# Mutational analysis of a nanobody designed against PyrR

The target is the bacterial bifunctional protein PyrR, modelled with this sequence: MENKILSSVQIKKILEKLSDQVIKEMGDNIVVIGIKRRGAILAKRIKAILDKKTSHSIDSGSLDITLYRDDFSAIGSHPVVSGSELMFDIDDRKILLVDDVLYTGRTVRAAIDQIIDYGRPRLIRLFVLVDRTNCRELPIQPDYTGIRTIVGKNQVVEVRLKEVDGTEDVVIKQKK

The starting binder is a 112-residue nanobody (VHH): EVQLVESGGGLVQAGGSLRLSCVASGIDIADDIMAWYRQPPGNERDWVATILDGDANYADSVKGRFTVSRDNAKNTLYLQMNSLEPEDTATYYCWDNEGDIWGQGTLVTVSS

Structure prediction before any mutation:
């Protein structure tokens, strides 16, 4: 059993609205960093929207937090080899960190730790497309939220994006 | 203070119709993502419908029977429920995404 709570058109509208809020609150001197996999796809889309609205190229990158668990310290000098792609200096930069679903907060914590290993940003603001509001295990909340949802203990929320899933929506499904 | 108040619930026979209202005060809901949830007796809250810019999505169990709309002049969200079934019996909640604000709910009971 699967319920679509957002269509692809609605996802696009949310990202457009977010980008307006980001410009208003953070200005246009920012970098956009997405957590692989789907957060990185969303970050690229947000970058494209911001480039159009600001008429210049905003720095963007991606993080692969699995490297945090394997051999994190050894890959800091090889950004492409790590699966993380930060081709710019993050020191004193305002960072928009992007993920698809905020669940326990543990993925975001790992991403923040990885960013801090790369440099000393001025600030980090968190955007998530979906906030599962009843699931936090850490004191981590988003600064920008697409949609908030509550799901039952036998349900999950899934973000599907055309680039990796072949379809695009946000769905609530039964576990298993 | 921001407040959502649902009304329009009641007892109705299977096959009947009800229209629920959710009146917002303290905020303008015109551009907000709004949703309806329902809580059947003894169960968790289930998602029913979400509306963004006049485009609505519905749970498969209510699609074709329920319609979400809003009246910006009255700052009110509606849920038109047609062809009601006993499985639709629940307390229905209105929810505002931007404020993460819930109403107190209105009970709908559908008898066979």

Residues are numbered sequentially along each chain, without an antibody numbering scheme. The site joins two regions of the target. Near its N-terminus, a strand bearing Asn3 and Ile5 leads into a helix bearing Gln10, Lys13, Ile14 and Lys17, and the binder's CDR2 loop spans both. The target segment from Gly146 to Lys153 meets CDR3 and part of the framework.

None of these binders has been made or assayed, so all structures and binding effects are predictions. Each variant is built from, and compared with, the best design so far, called the working design.

## Asn57Asp

Binder Asn57, in CDR2, rests against target Ile5 and hydrogen-bonds to its backbone and to Gln10. With Asn57Asp, the binder is predicted to grip the target far worse. No reliable bound arrangement emerges. Aspartate has nearly the same shape but is charged and lacks the amide hydrogen-bond donor, and either difference could be responsible.

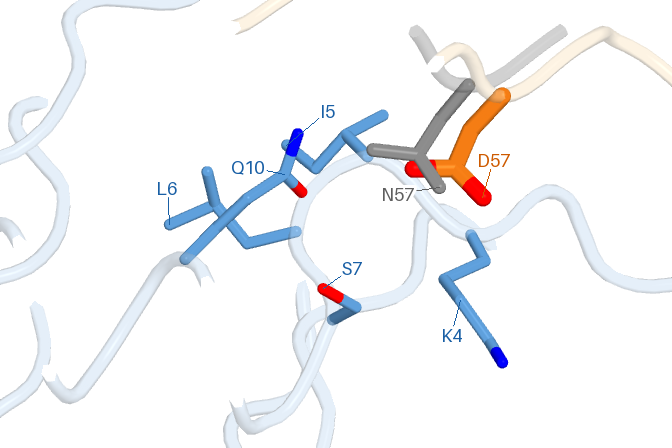
Asn57Asp beside target Lys4 to Ser7 and Gln10, with the old side chain gray, the new one orange and target residues blue. The close-ups each come from a single predicted structure, whose polar contacts are dashed; the description keeps to bonds found in a majority of the models.

## Asn97Asp

In CDR3, binder Asn97 touches target Ile147 and hydrogen-bonds to the backbone of Gly146 and Arg148, while its own backbone also bonds to Arg148. Predicted binding after Asn97Asp is sharply reduced, and the binder cannot be placed with confidence. A carboxylate probably makes a poor partner for backbone carbonyls.

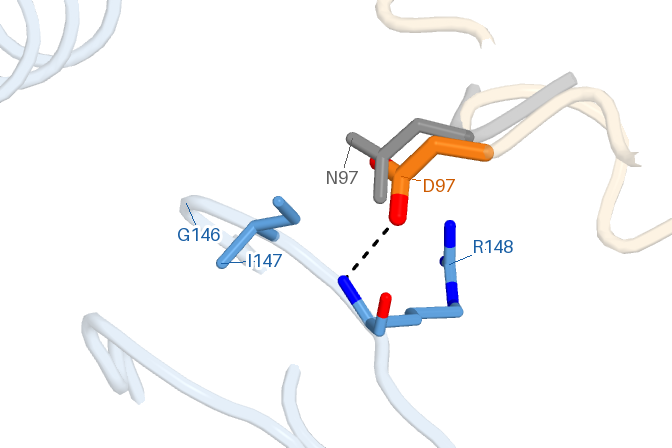
Asn97Asp beside target Gly146, Ile147 and Arg148.

## Asp55Val/Asn97Ser

This variant changes binder Asn97 together with Asp55, a CDR2 residue that forms a salt bridge with target Lys13 and a backbone hydrogen bond to Gln10. The expected result is a large loss of affinity. No dependable complex is obtained. Valine removes the charge and serine may fall short of the target strand, but their effects cannot be separated.

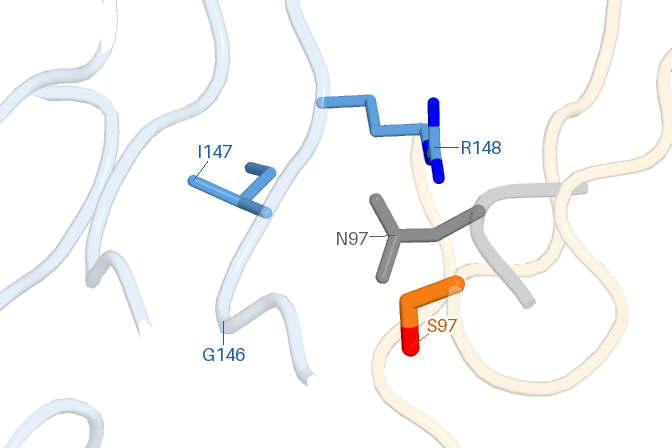
Asn97Ser beside target Gly146, Ile147 and Arg148.

## Asn57Tyr/Asn97Tyr

Tyrosine replaces both binder asparagines that bond to the target backbone, at Ile5 and at Gly146 and Arg148. Modelling suggests that the binder loses much of its affinity. Its placement becomes uncertain, plausibly because large rings cannot reproduce the close approach of two small amides.

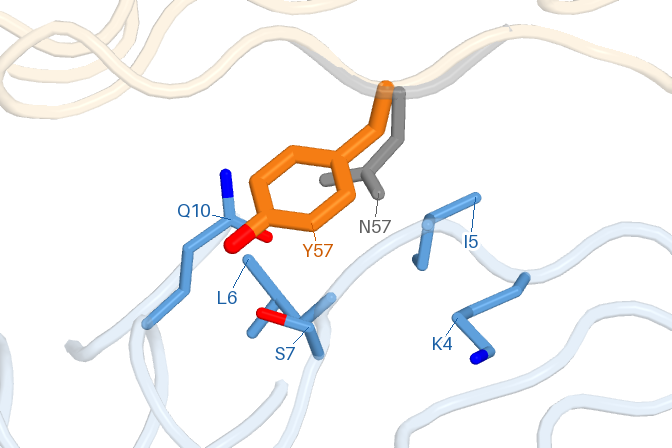
Asn57Tyr, with the variant laid onto the earlier design's pose, near target Ile5 and Gln10.

## Asp31Gly/Gly99Ala

Binder Asp31, in CDR1, only grazes target Lys17, and binder Gly99, in CDR3, has no consistent partner. With Asp31Gly/Gly99Ala, the binder is predicted to grip the target better, and this becomes the working design.

The Gly31 backbone now hydrogen-bonds to target Lys17, and binder Tyr37 gains a bond to the backbone of target Ile150. Ala99 makes no lasting contact. Glycine may let CDR1 adjust while alanine restrains CDR3, although neither mutation can be credited alone.

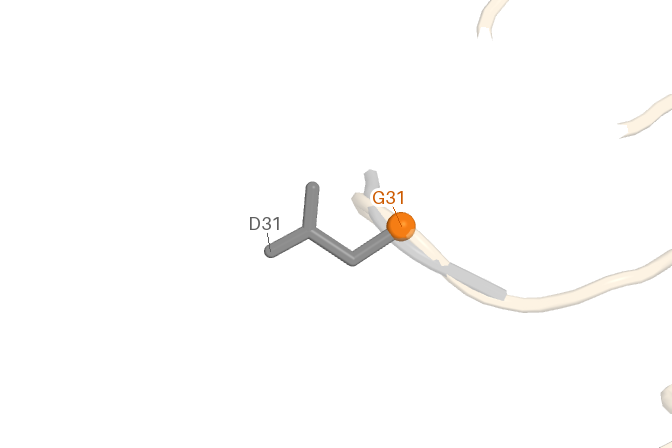
Close-up of Asp31Gly in the binder.

## Ala30Ser

Binder Ala30, in CDR1, has no persistent contact with the target. Predicted binding after Ala30Ser is essentially unchanged, and the mutation is not kept. Serine finds no target partner either, which may explain the indifference, though binder Ile33 loses a contact with target Ile147.

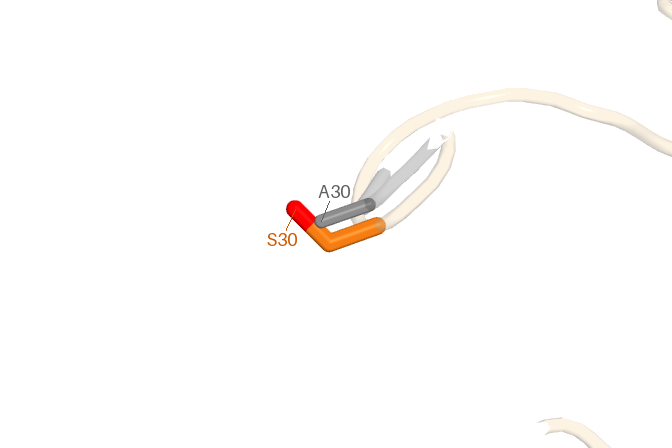
Close-up of Ala30Ser in the binder.

## Ile33Arg/Asn57Tyr

Binder Ile33, in CDR1, lies against target Ile14 and Ile147, while binder Asn57 engages target Ile5 and Gln10. The predicted effect of replacing both is a severe loss of affinity. No convincing binding mode remains. A charge against hydrophobic residues, the missing amide, or both could account for this.

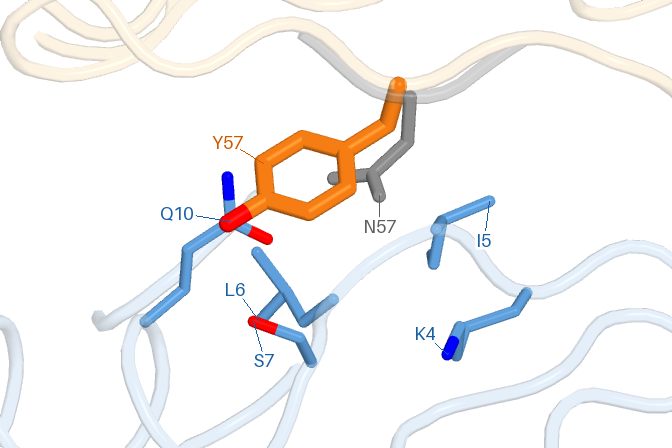
Asn57Tyr, with the variant superimposed on the earlier design's pose, near target Ile5 and Gln10.

## Asn57Asp/Asp100Met

Asn57Asp, facing target Ile5 and Gln10, is now paired with a change at binder Asp100, a CDR3 residue that leans on target Arg148 and forms a salt bridge with it. Modelling suggests a steep fall in affinity, and the complex is poorly defined. Since Asn57Asp is damaging alone, little can be inferred about methionine.

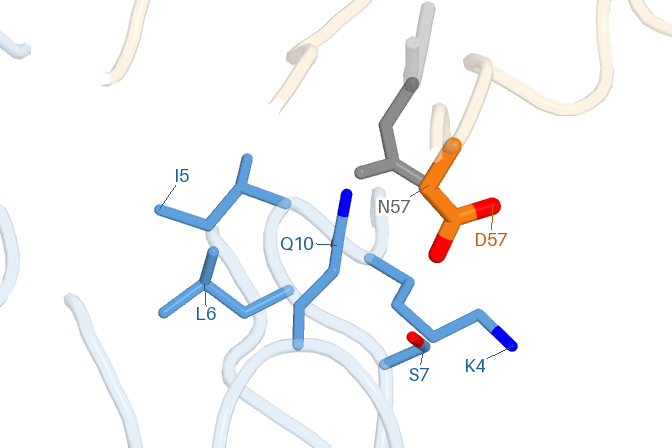
Asn57Asp beside target Lys4 to Ser7 and Gln10.

## Asp55Met/Asn57Ser

These mutations replace the binder's Asp55, which pairs with target Lys13, and Asn57, which bonds to target Ile5 and Gln10. With both, the binder is predicted to grip the target worse, so the working design stands.

Met55 keeps the backbone bond to target Gln10 and lies against Val9 and Gln10, but forms no salt bridge. Ser57 still touches target Ile5 without either hydrogen bond. The added packing apparently cannot repay the lost polar interactions.

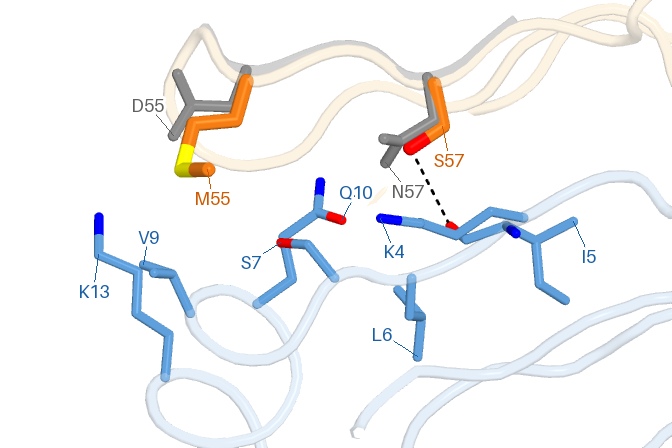
Asp55Met/Asn57Ser near target Ile5, Val9, Gln10 and Lys13.

## Asn97Gly

Glycine removes the binder side chain that engages target Gly146 to Arg148. Computed binding after Asn97Gly is greatly reduced, with no trustworthy placement. As no charge is introduced, this result and Asn97Asp together suggest that the amide itself matters, although extra loop flexibility may contribute.

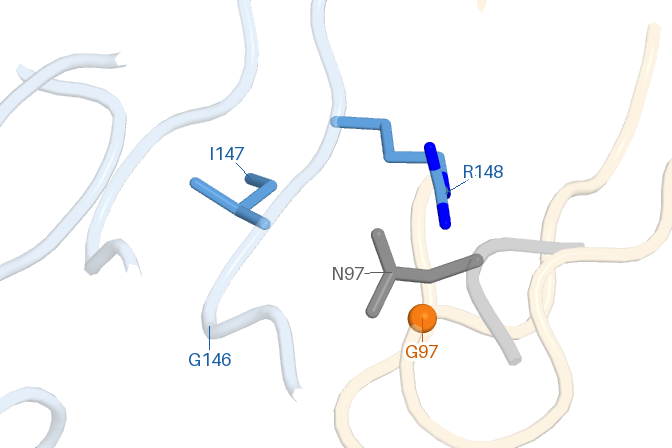
Asn97Gly beside target Gly146, Ile147 and Arg148.

## Asp55Leu/Asn57Trp

Two hydrophobic residues replace the binder's polar CDR2 pair facing target Ile5, Gln10 and Lys13. The expected outcome is a large loss of affinity. The model settles on no credible complex. Leucine cannot form the salt bridge and tryptophan may crowd the target strand, so either could be at fault.

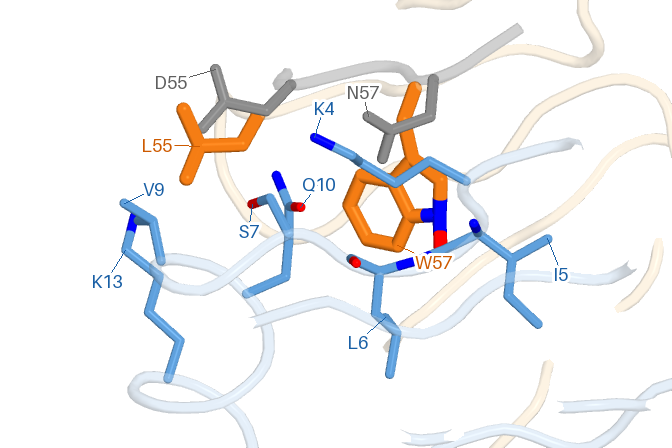
Asp55Leu/Asn57Trp near target Ile5, Val9, Gln10 and Lys13.

## Ile33Trp

Binder Ile33, which contacts target Ile14 and Ile147, is here mutated alone. Modelling suggests that the binder loses much of its affinity. New contacts cannot be reliably assigned. Tryptophan is also hydrophobic, so size or shape is the likelier problem where the two target regions meet.

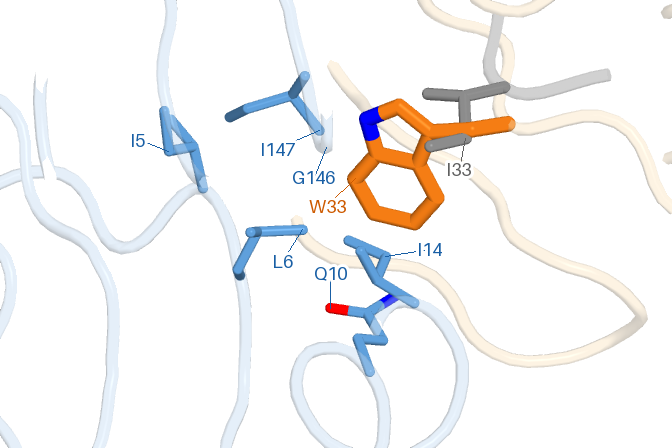
Ile33Trp near target Ile5, Leu6, Ile14 and Ile147.

## Asp32His

Binder Asp32, in CDR1, makes no sustained contact with the target. With Asp32His, the binder is predicted to grip the target better, and the mutation joins the working design. Histidine makes no regular contact either, and binder Tyr37 loses its bond to the backbone of target Ile150. The contacts do not explain the gain.

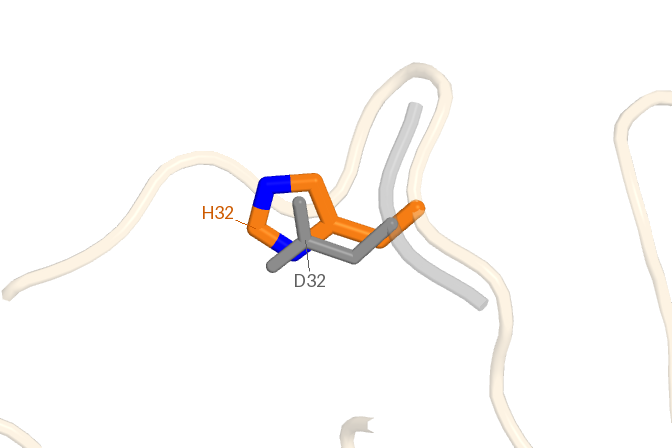
Close-up of Asp32His in the binder.

## Ala59Pro

Binder Ala59, in CDR2, just brushes target Asn3. Predicted binding after Ala59Pro is much reduced, even though proline sits more fully against Asn3. Proline restricts the backbone and removes its amide hydrogen, which may strain this stretch of the binder, but the contacts themselves reveal no cause.

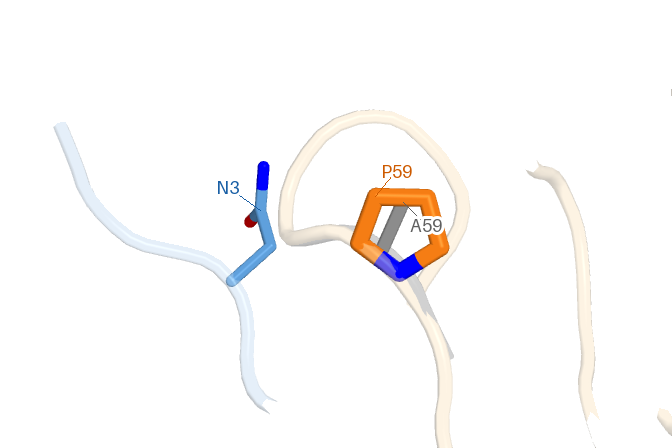
Ala59Pro beside target Asn3.

## Asp100Pro

Binder Asp100 both rests on target Arg148 and pairs with its charge. The expected effect of Asp100Pro is a large gain in affinity, and it enters the working design. Proline retains the packing against Arg148 without the salt bridge, which therefore appears dispensable. Its ring may hold CDR3 in a shape suited to the target strand.

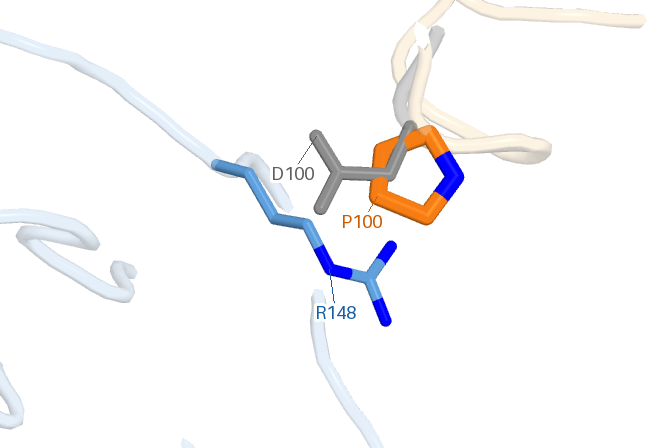
Asp100Pro beside target Arg148.

## Ala59Ile

Isoleucine replaces binder Ala59 at its glancing contact with target Asn3. Modelling suggests that the binder retains about the same affinity, and alanine is kept. Ile59 also scarcely reaches Asn3, while binder Trp47 loses contact with target Lys4. Tolerance of this larger residue fits a backbone explanation for Ala59Pro.

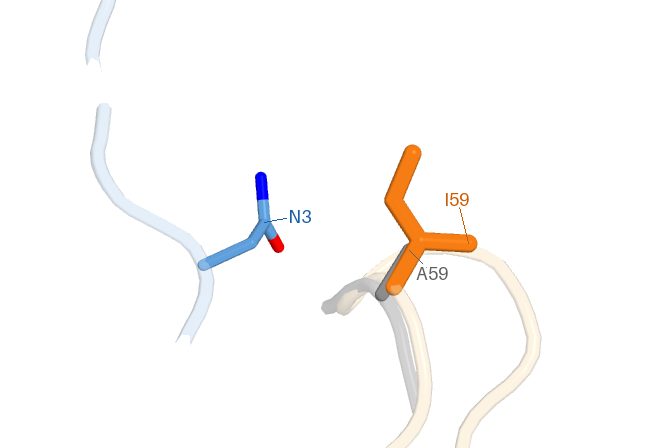
Ala59Ile beside target Asn3.

## Thr50Phe

Binder Thr50, in CDR2, makes only marginal contact with target Ile5 and Ile147. With Thr50Phe, the binder is predicted to grip the target worse, so threonine stays. Phenylalanine presses against both isoleucines, and binder Glu98 gains a salt bridge with target Lys17. These added contacts do not explain the loss, though the ring may crowd its neighbours.

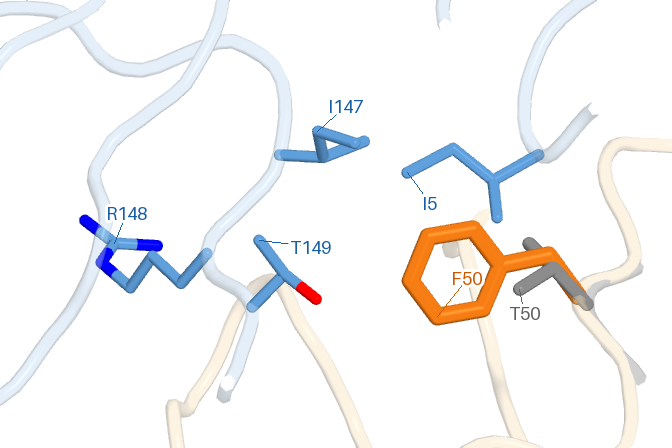
Thr50Phe near target Ile5 and Ile147 to Thr149.

## Asp31Gly/Asp32His/Gly99Ala/Asp100Pro

The best design carries these four mutations and is predicted to bind far better than the starting nanobody.

Its sequence is: EVQLVESGGGLVQAGGSLRLSCVASGIDIAGHIMAWYRQPPGNERDWVATILDGDANYADSVKGRFTVSRDNAKNTLYLQMNSLEPEDTATYYCWDNEAPIWGQGTLVTVSS

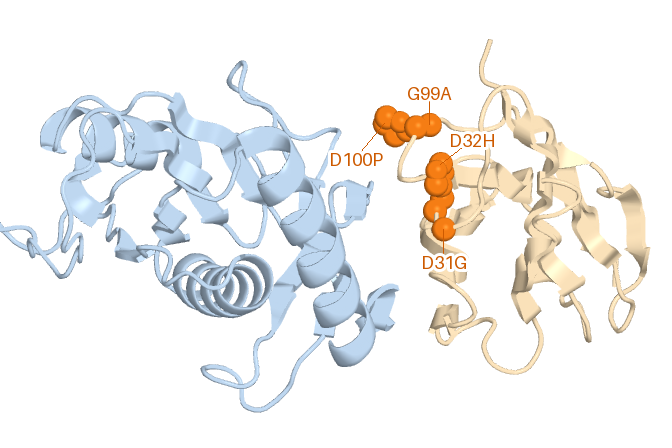
The final complex, with the target pale blue, the binder pale orange and side chains that differ from the start as orange spheres.

## What PyrR asks of a binder

The predictions favor asparagine at binder positions 57 and 97, where small neutral amides bond to the target backbone at Ile5 and at Gly146 and Arg148. They also favor a moderately sized hydrophobic residue, Ile33, against target Ile14. Binder Asp55 pairs with target Lys13, although it is never mutated alone, and in the final model binder Leu52 and Asp53 engage the same lysine.

Other binder contacts persist but are untested. Trp47 covers target Asn3 to Ile5 and Ile172, while Trp95, Tyr37, Trp102 and Glu44 line the target segment from Arg148 to Lys153.

The predicted gains lie in the loops beside these anchors. Proline at binder position 100, against target Arg148, gives the largest, with further benefit from His32 and from Gly31 and Ala99 together. The predictions argue against replacing either asparagine, even with the similarly shaped aspartate, against large aromatic residues at positions 33 and 50, and against proline at 59. Overall, they favor preserving the hydrogen bonds to the target backbone and adjusting the nearby loops over adding bulk to the interface.